# Reading an Interface: A Minibinder Against Mycothiol Acetyltransferase

The target is mycothiol acetyltransferase, a bacterial enzyme that catalyzes the last step in making the protective thiol mycothiol. The sequence used here may be one domain of it.

Target sequence: MSVVLFKRYRMERKLRWLPAVPDLPPGYFWVPWDRAVLPDHAEVHYRAFSQELDAQLFPSFADYCGCQLLLQNISTSPYFLPQATWLIACATECCGTVQCSSFVAGQGTIQNVGVVPAHRGKGLGKALVLQALHAFRQLGFHRAVLEVTAENTPAYQLYQSLGFRTVQTLYRAPSP

The site centers on two target strands. One runs through F29, W30, V31, P32 and W33, and is rich in aromatic and nonpolar side chains. The other includes W86, A89, C90, E93 and C94, with A91 and T92 in a loop. Acidic D34 and D40 lie near one side, and Q131 and Q138, on target helices, lie near another.

The binder is a 68-residue minibinder. Its helix 2, helix 3 and the loop that begins at R30 face the target.

Starting binder sequence: DIMERFARALAEGNYAEMKSLFMQLYLAFRPSPADEDDGSPESRERKRRMQERLQIMQKAIREWLASQ

All structures and binding effects below are computed, not measured, and could be wrong. Each variant is compared with the best design so far, which at first is the starting design.

## 1. Q to S at position 58

Problem: Position 58 is in binder helix 3. Does the Q to S variant show enhanced affinity over the best design so far?

Solution: Yes, predicted affinity is enhanced, and this variant becomes the best design so far. Binder Q58 lies against target W30. S58 keeps that contact, and its side chain adds a hydrogen bond to the W30 backbone. Elsewhere, binder K19 gains a salt bridge with target D34. A likely reason is that serine is small enough to sit close to the strand yet still polar enough to bond with it.

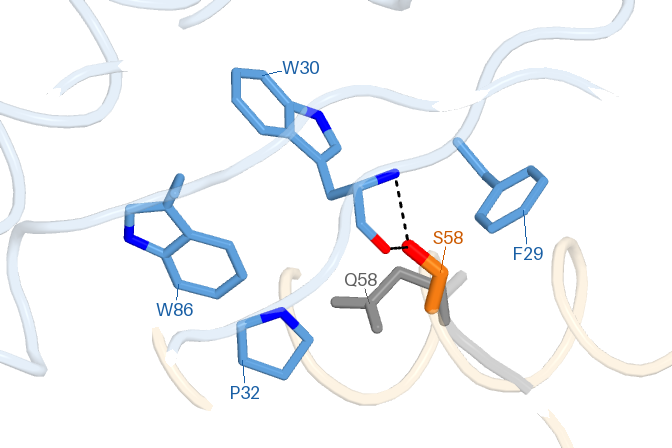
Close-up of the Q to S substitution at position 58, with the old side chain in gray, the new one in orange, and target residues F29, W30, P32 and W86 in blue. Only one of the repeated predictions is pictured each time, with dashes for its possible hydrogen bonds; the text follows the consensus of the predictions, so the two can differ.

## 2. Q to H at position 51, with Q to N at position 68

Problem: Position 51 is in helix 3 and position 68 is the binder's last residue. Does making both substitutions sacrifice binding strength?

Solution: No, predicted strength improves, and both substitutions are carried forward. The contacts do not explain why. Q51 hydrogen-bonds to the backbone of target G27 and touches F29 and A91, while H51 keeps only A91. Position 68 stays at the fringe, near target Q138, before and after. Because the two changes arrive together, neither can be credited alone.

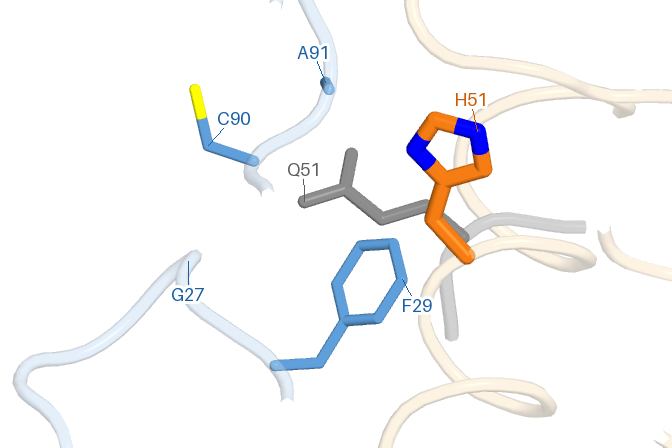
Close-up of the Q to H substitution at position 51, with target residues G27, F29, C90 and A91.

## 3. S to K at position 32

Problem: Position 32 is in the binder loop after helix 2. Explain whether the S to K variant gains or loses affinity for the target compared with the best design so far.

Solution: Neither; predicted affinity is conserved, and the best design so far keeps S32. The S32 backbone bonds to the backbones of target A91 and T92. K32 keeps the bond to A91, and neighboring P31 now touches T92. Since the backbone makes these bonds, the side chain probably matters little here.

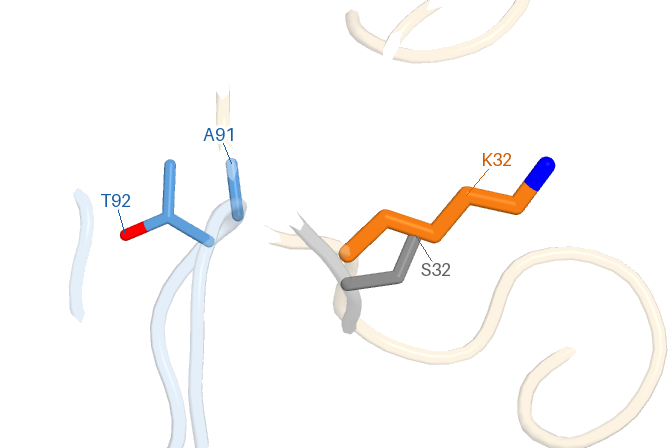
Close-up of the S to K substitution at position 32, with target residues A91 and T92.

## 4. L to I at position 27, with S to D at position 67

Problem: Position 27 is in helix 2 and position 67 is near the end of helix 3. If both substitutions were made, would you call the result a stronger or weaker binder?

Solution: Neither; the prediction is comparable to before, and the best design so far is unchanged. L27 rests on target A36, and I27 only grazes it. Position 67 is marginal to target Q138 with either residue. Both sites probably contribute little, so modest changes there cost little.

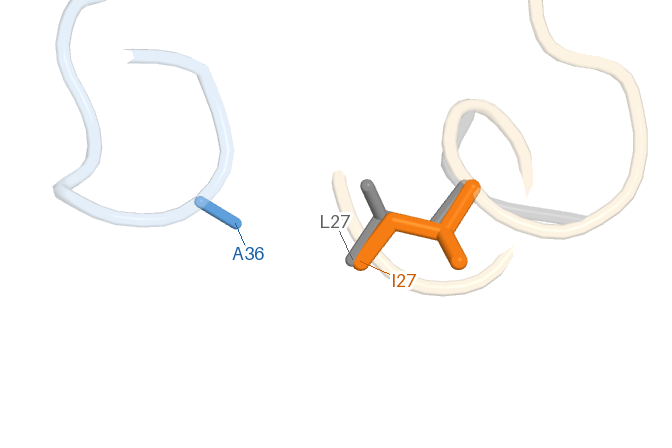
Close-up of the L to I substitution at position 27, with target residue A36.

## 5. H to N at position 51

Problem: Position 51, in helix 3, now holds histidine. Claim: the H to N variant is a better binder than the best design so far. Agree or disagree?

Solution: Disagree; it is predicted to be about equal, so H51 stays. N51 still touches target A91, and its side chain regains a hydrogen bond to the G27 backbone. Binder Q55 gains a similar bond, while R62 loses its contact with target W86. Both residues are polar and modest in size, which may be why either serves.

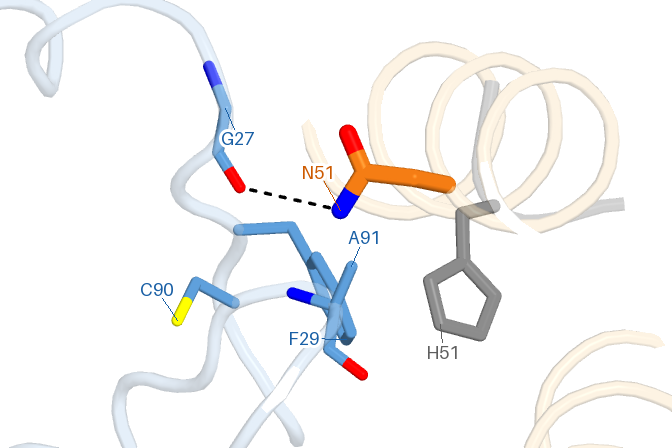
Close-up of the H to N substitution at position 51, with target residues G27, F29, C90 and A91.

## 6. P to N at position 33, with A to Q at position 66

Problem: Position 33 is in the binder loop and position 66 is late in helix 3. If you tried both substitutions in the binder, what outcome for binding would you anticipate?

Solution: A decline is predicted, and neither substitution is kept. P33 sits at the margin of target T92, and N33 has no steady contact. The Q66 backbone gains a hydrogen bond to target Q138, but binder S32 loses its backbone bonds to A91 and T92. Asparagine is more flexible than proline, which may loosen the loop, though the pairing leaves the blame unsettled.

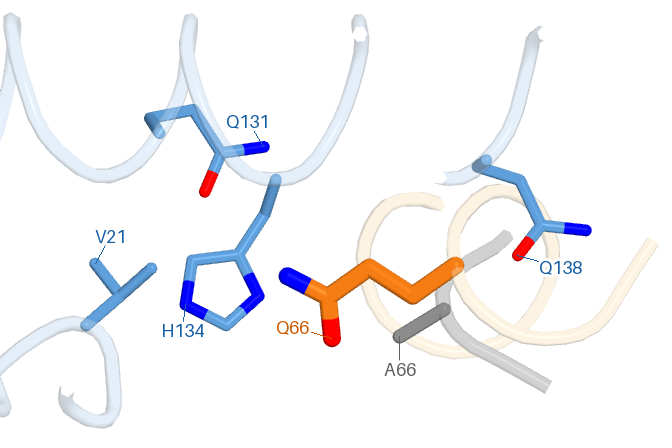
Close-up of the A to Q substitution at position 66, with target residues V21, Q131, H134 and Q138.

## 7. F to W at position 22

Problem: Position 22 is in helix 2, facing the target's aromatic strand. Does the F to W variant show enhanced affinity over the best design so far?

Solution: No, predicted affinity is diminished, and F22 stays. F22 touches target V31 and P32. W22 touches both and adds F29, but binder Y26 loses its contact with V31. Tryptophan's extra bulk may disturb its neighbors more than its own added contact repays.

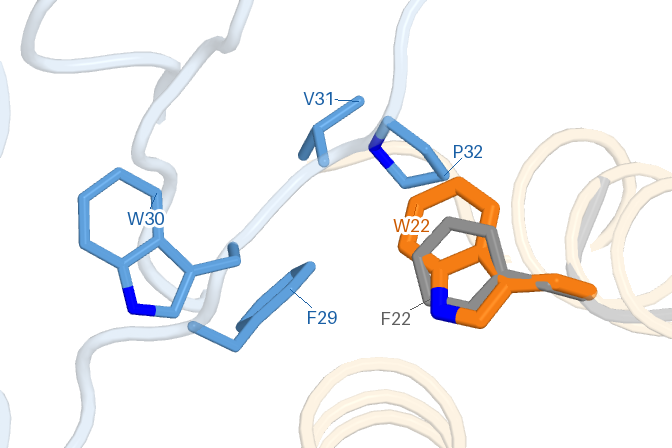
Close-up of the F to W substitution at position 22, with target residues F29, W30, V31 and P32.

## 8. K to R at position 19, with L to A at position 65

Problem: Position 19 is in helix 2 and position 65 is in helix 3. Does making both substitutions sacrifice binding strength?

Solution: No, predicted strength is preserved, but the best design so far does not change. K19 hydrogen-bonds to the backbone of target W33 and forms a salt bridge with D34; R19 keeps only the first. L65 lies against target W86, a contact A65 loses. New contacts from binder F22 and S58 to target F29, and from Q55 to G27, may offset these losses.

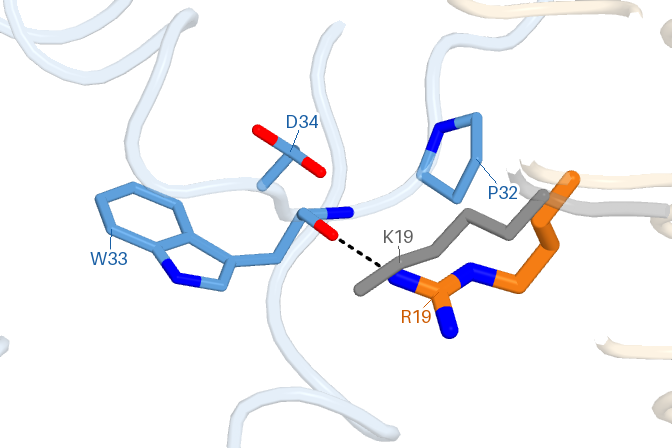
Close-up of the K to R substitution at position 19, with target residues P32, W33 and D34.

## 9. R to Q at position 62

Problem: Position 62 is in helix 3. Explain whether the R to Q variant gains or loses affinity for the target compared with the best design so far.

Solution: Neither; affinity is predicted to be conserved, and R62 stays. R62 touches target W30, W86 and Q131, and hydrogen-bonds to Q131. Q62 gives up only W86. R62 has no acidic partner on the target, so its charge is probably not missed.

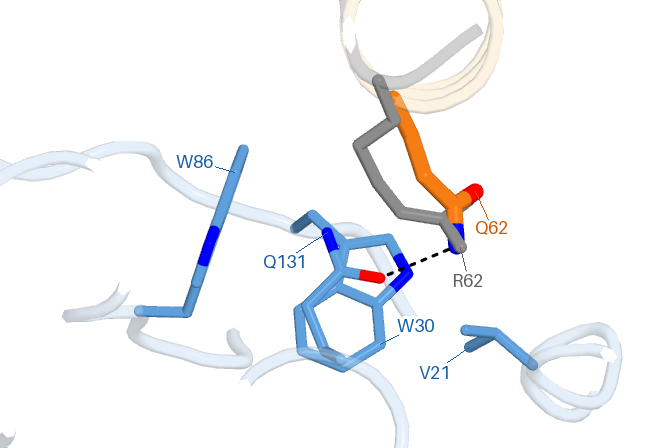
Close-up of the R to Q substitution at position 62, with target residues V21, W30, W86 and Q131.

## 10. M to I at position 23, with Q to L at position 55

Problem: Position 23 is in helix 2 and position 55 is in helix 3. If both substitutions were made, would you call the result a stronger or weaker binder?

Solution: Stronger, by prediction, and both substitutions join the best design so far. M23 touches target D34 and V37, while I23 keeps only D34. Q55 touches target F29, and L55 adds G27. Binder F22 also gains target F29, though binder R30 loses its bond to the A36 backbone. Nonpolar leucine probably suits F29 better than glutamine does, but the pair shares the credit.

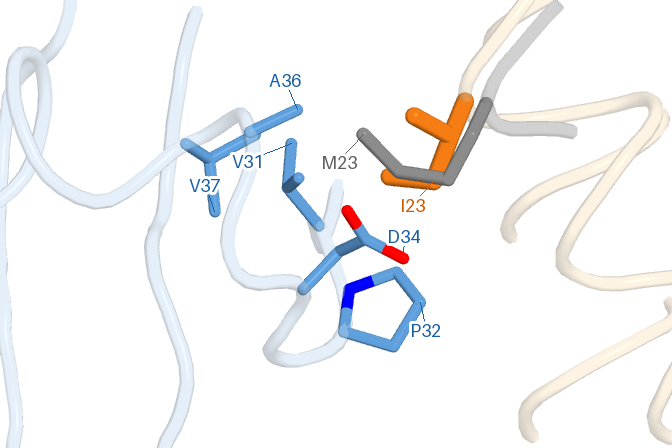
Close-up of the M to I substitution at position 23, with target residues V31, P32, D34, A36 and V37.

## 11. R to Q at position 62, in the updated design

Problem: The same substitution in helix 3 is now made alongside I23 and L55. Claim: this variant is a better binder than the best design so far. Agree or disagree?

Solution: Disagree; it is again predicted to be about equal, and R62 remains. R62 touches target W30 and bonds to Q131. Q62 does both and adds W86, while binder K19 loses its salt bridge with D34. Either long, polar side chain seems able to do this job.

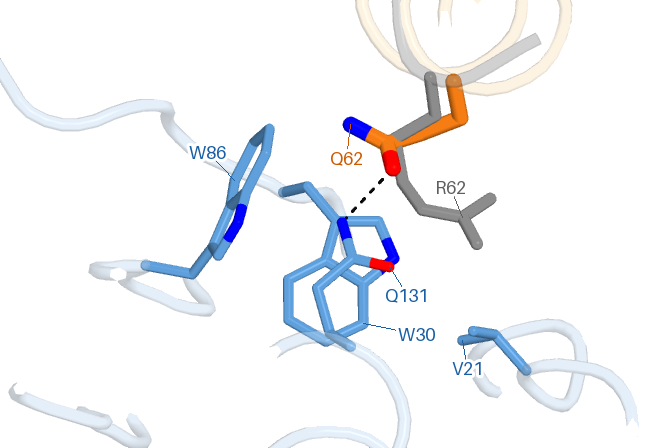
Close-up of the R to Q substitution at position 62 in the updated design, with target residues V21, W30, W86 and Q131.

## 12. I to Y at position 23, with L to H at position 54

Problem: Position 23 is in helix 2 and position 54 is in helix 3. If you tried both substitutions, what outcome for binding would you anticipate?

Solution: A decline is predicted, so I23 and L54 stay. Y23 gains plenty: hydrogen bonds to the backbones of target P32 and W33, and contacts with P32 and V37 beside the D34 contact I23 already has. H54 still touches target F29, as L54 does. Binder K19, however, loses D34 entirely. Bulky tyrosine may crowd K19 out, but the histidine could equally be at fault.

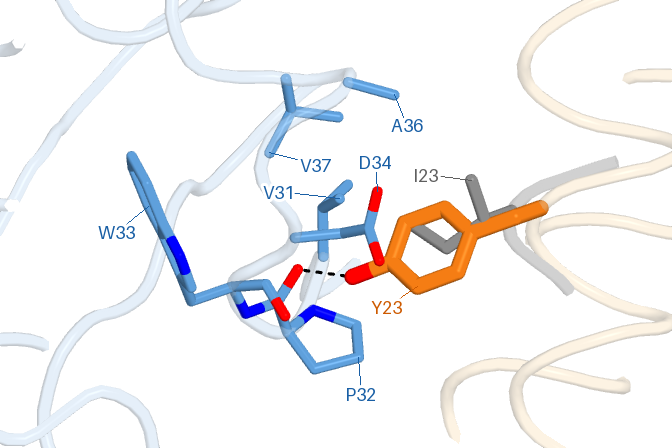
Close-up of the I to Y substitution at position 23, with target residues V31, P32, W33, D34, A36 and V37.

## 13. N to Q at position 68

Problem: This substitution restores the starting residue at the binder's last position. Does the variant show enhanced affinity over the best design so far?

Solution: No, predicted affinity is comparable, and N68 stays. Either side chain only skirts target Q138. A residue so far out on the edge probably has little influence, which hints that position 68 adds little to the earlier gain it shared with H51.

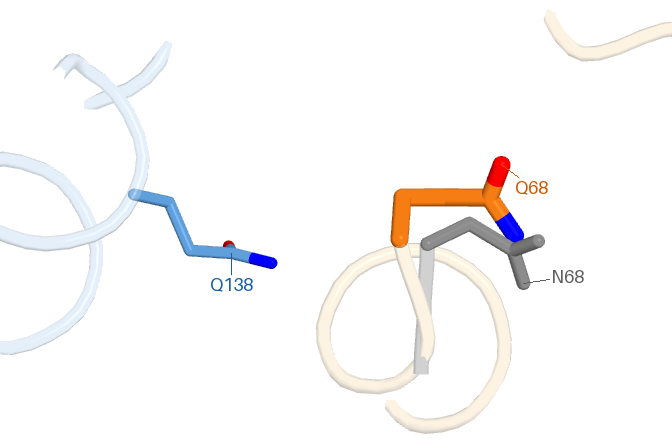
Close-up of the N to Q substitution at position 68, with target residue Q138.

## 14. K to L at position 19, with A to E at position 66

Problem: Position 19 is in helix 2 and position 66 is in helix 3. Does making both substitutions sacrifice binding strength?

Solution: No, predicted strength is preserved, and the best design so far is unchanged. K19 touches target P32, hydrogen-bonds to the W33 backbone and pairs with D34. L19 keeps only P32. A66 is marginal to target Q138, and E66 has no steady contact. Leucine's nonpolar fit against P32 may make up for the lost polar bonds.

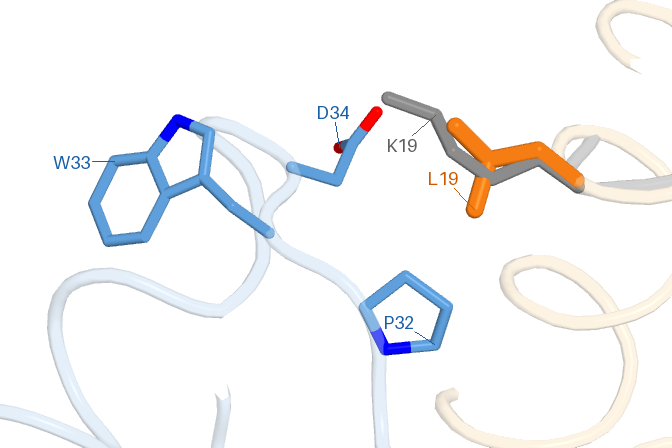
Close-up of the K to L substitution at position 19, with target residues P32, W33 and D34.

## 15. R to Q at position 30, with L to M at position 54

Problem: Position 30 opens the binder loop and position 54 is in helix 3. Explain whether this variant gains or loses affinity for the target compared with the best design so far.

Solution: It is predicted to lose affinity, and R30 and L54 stay. R30 forms a salt bridge with target D40; Q30, being neutral, cannot, and only brushes it. M54 still touches target F29. Binder P31 loses E93, and S32 loses its backbone bonds to A91 and T92. The lost charge pairing is a plausible cause, but the methionine is not cleared.

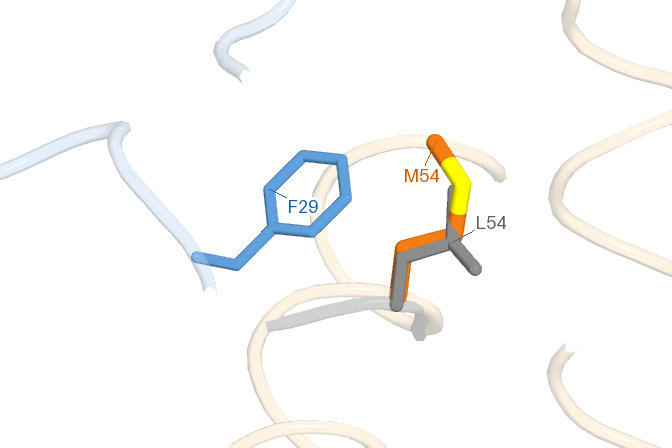
Close-up of the L to M substitution at position 54, with target residue F29.

## 16. P to T at position 31, with L to S at position 65

Problem: Position 31 is in the binder loop and position 65 is in helix 3. If both substitutions were made, would you call the result a stronger or weaker binder?

Solution: Neither; it is predicted to be comparable to before, and P31 and L65 stay. P31 touches target T92 and E93, while T31 reaches nothing. S65 still touches target W86, but its backbone bond to Q138 is gone, as are those from S32 to A91 and T92. The contacts do not explain why so many losses appear to cost so little.

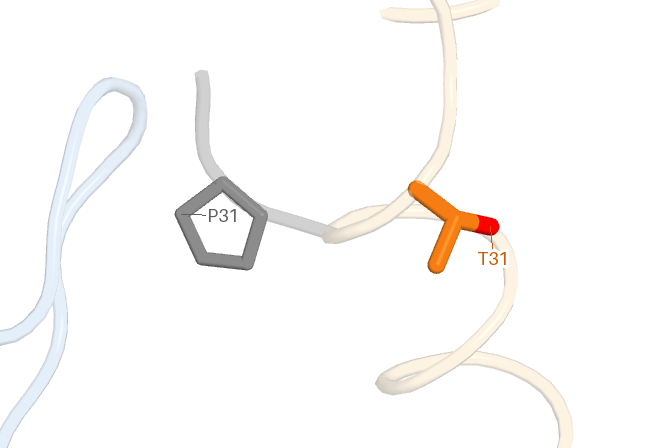
Close-up of the P to T substitution at position 31, with the old binder laid onto the new pose and no target residue close enough to be drawn.

## The final design

The overall best is the design set at variant 10. It carries S58, H51, N68, I23 and L55, and is predicted to bind far more strongly than the starting design.

Final binder sequence: DIMERFARALAEGNYAEMKSLFIQLYLAFRPSPADEDDGSPESRERKRRMHERLLIMSKAIREWLASN

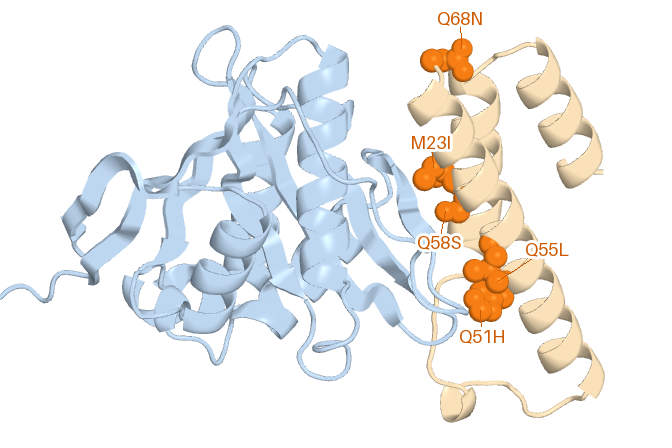
The whole final complex, with the target in pale blue, the binder in pale orange, and the side chains that differ from the start as orange spheres.

## What this target wants from a binder

The predictions favor a nonpolar helical face against the target's F29 to P32 strand, with polar groups around it. At position 22, phenylalanine is favored over the larger tryptophan. At 55, leucine is favored over glutamine, and at 23, isoleucine over methionine, though those two gains are shared. Leucine at 54 is the safe choice, since histidine and methionine appear only in weaker pairs.

Position 58 wants a small polar side chain: serine beats glutamine there on its own. Position 51 accepts histidine or asparagine, and position 62 accepts arginine or glutamine.

In the loop, a positive charge at 30 suits target D40, and proline at 33 looks worth keeping, although both lessons come from paired changes. Position 32 works through its backbone and tolerates lysine. Position 19 is more forgiving than its contacts suggest, and position 68 matters little.

What to avoid is extra bulk on helix 2, and loss of the charge at 30. Counting contacts is also a poor guide: some variants gain them and are predicted to weaken, while others lose them and hold steady.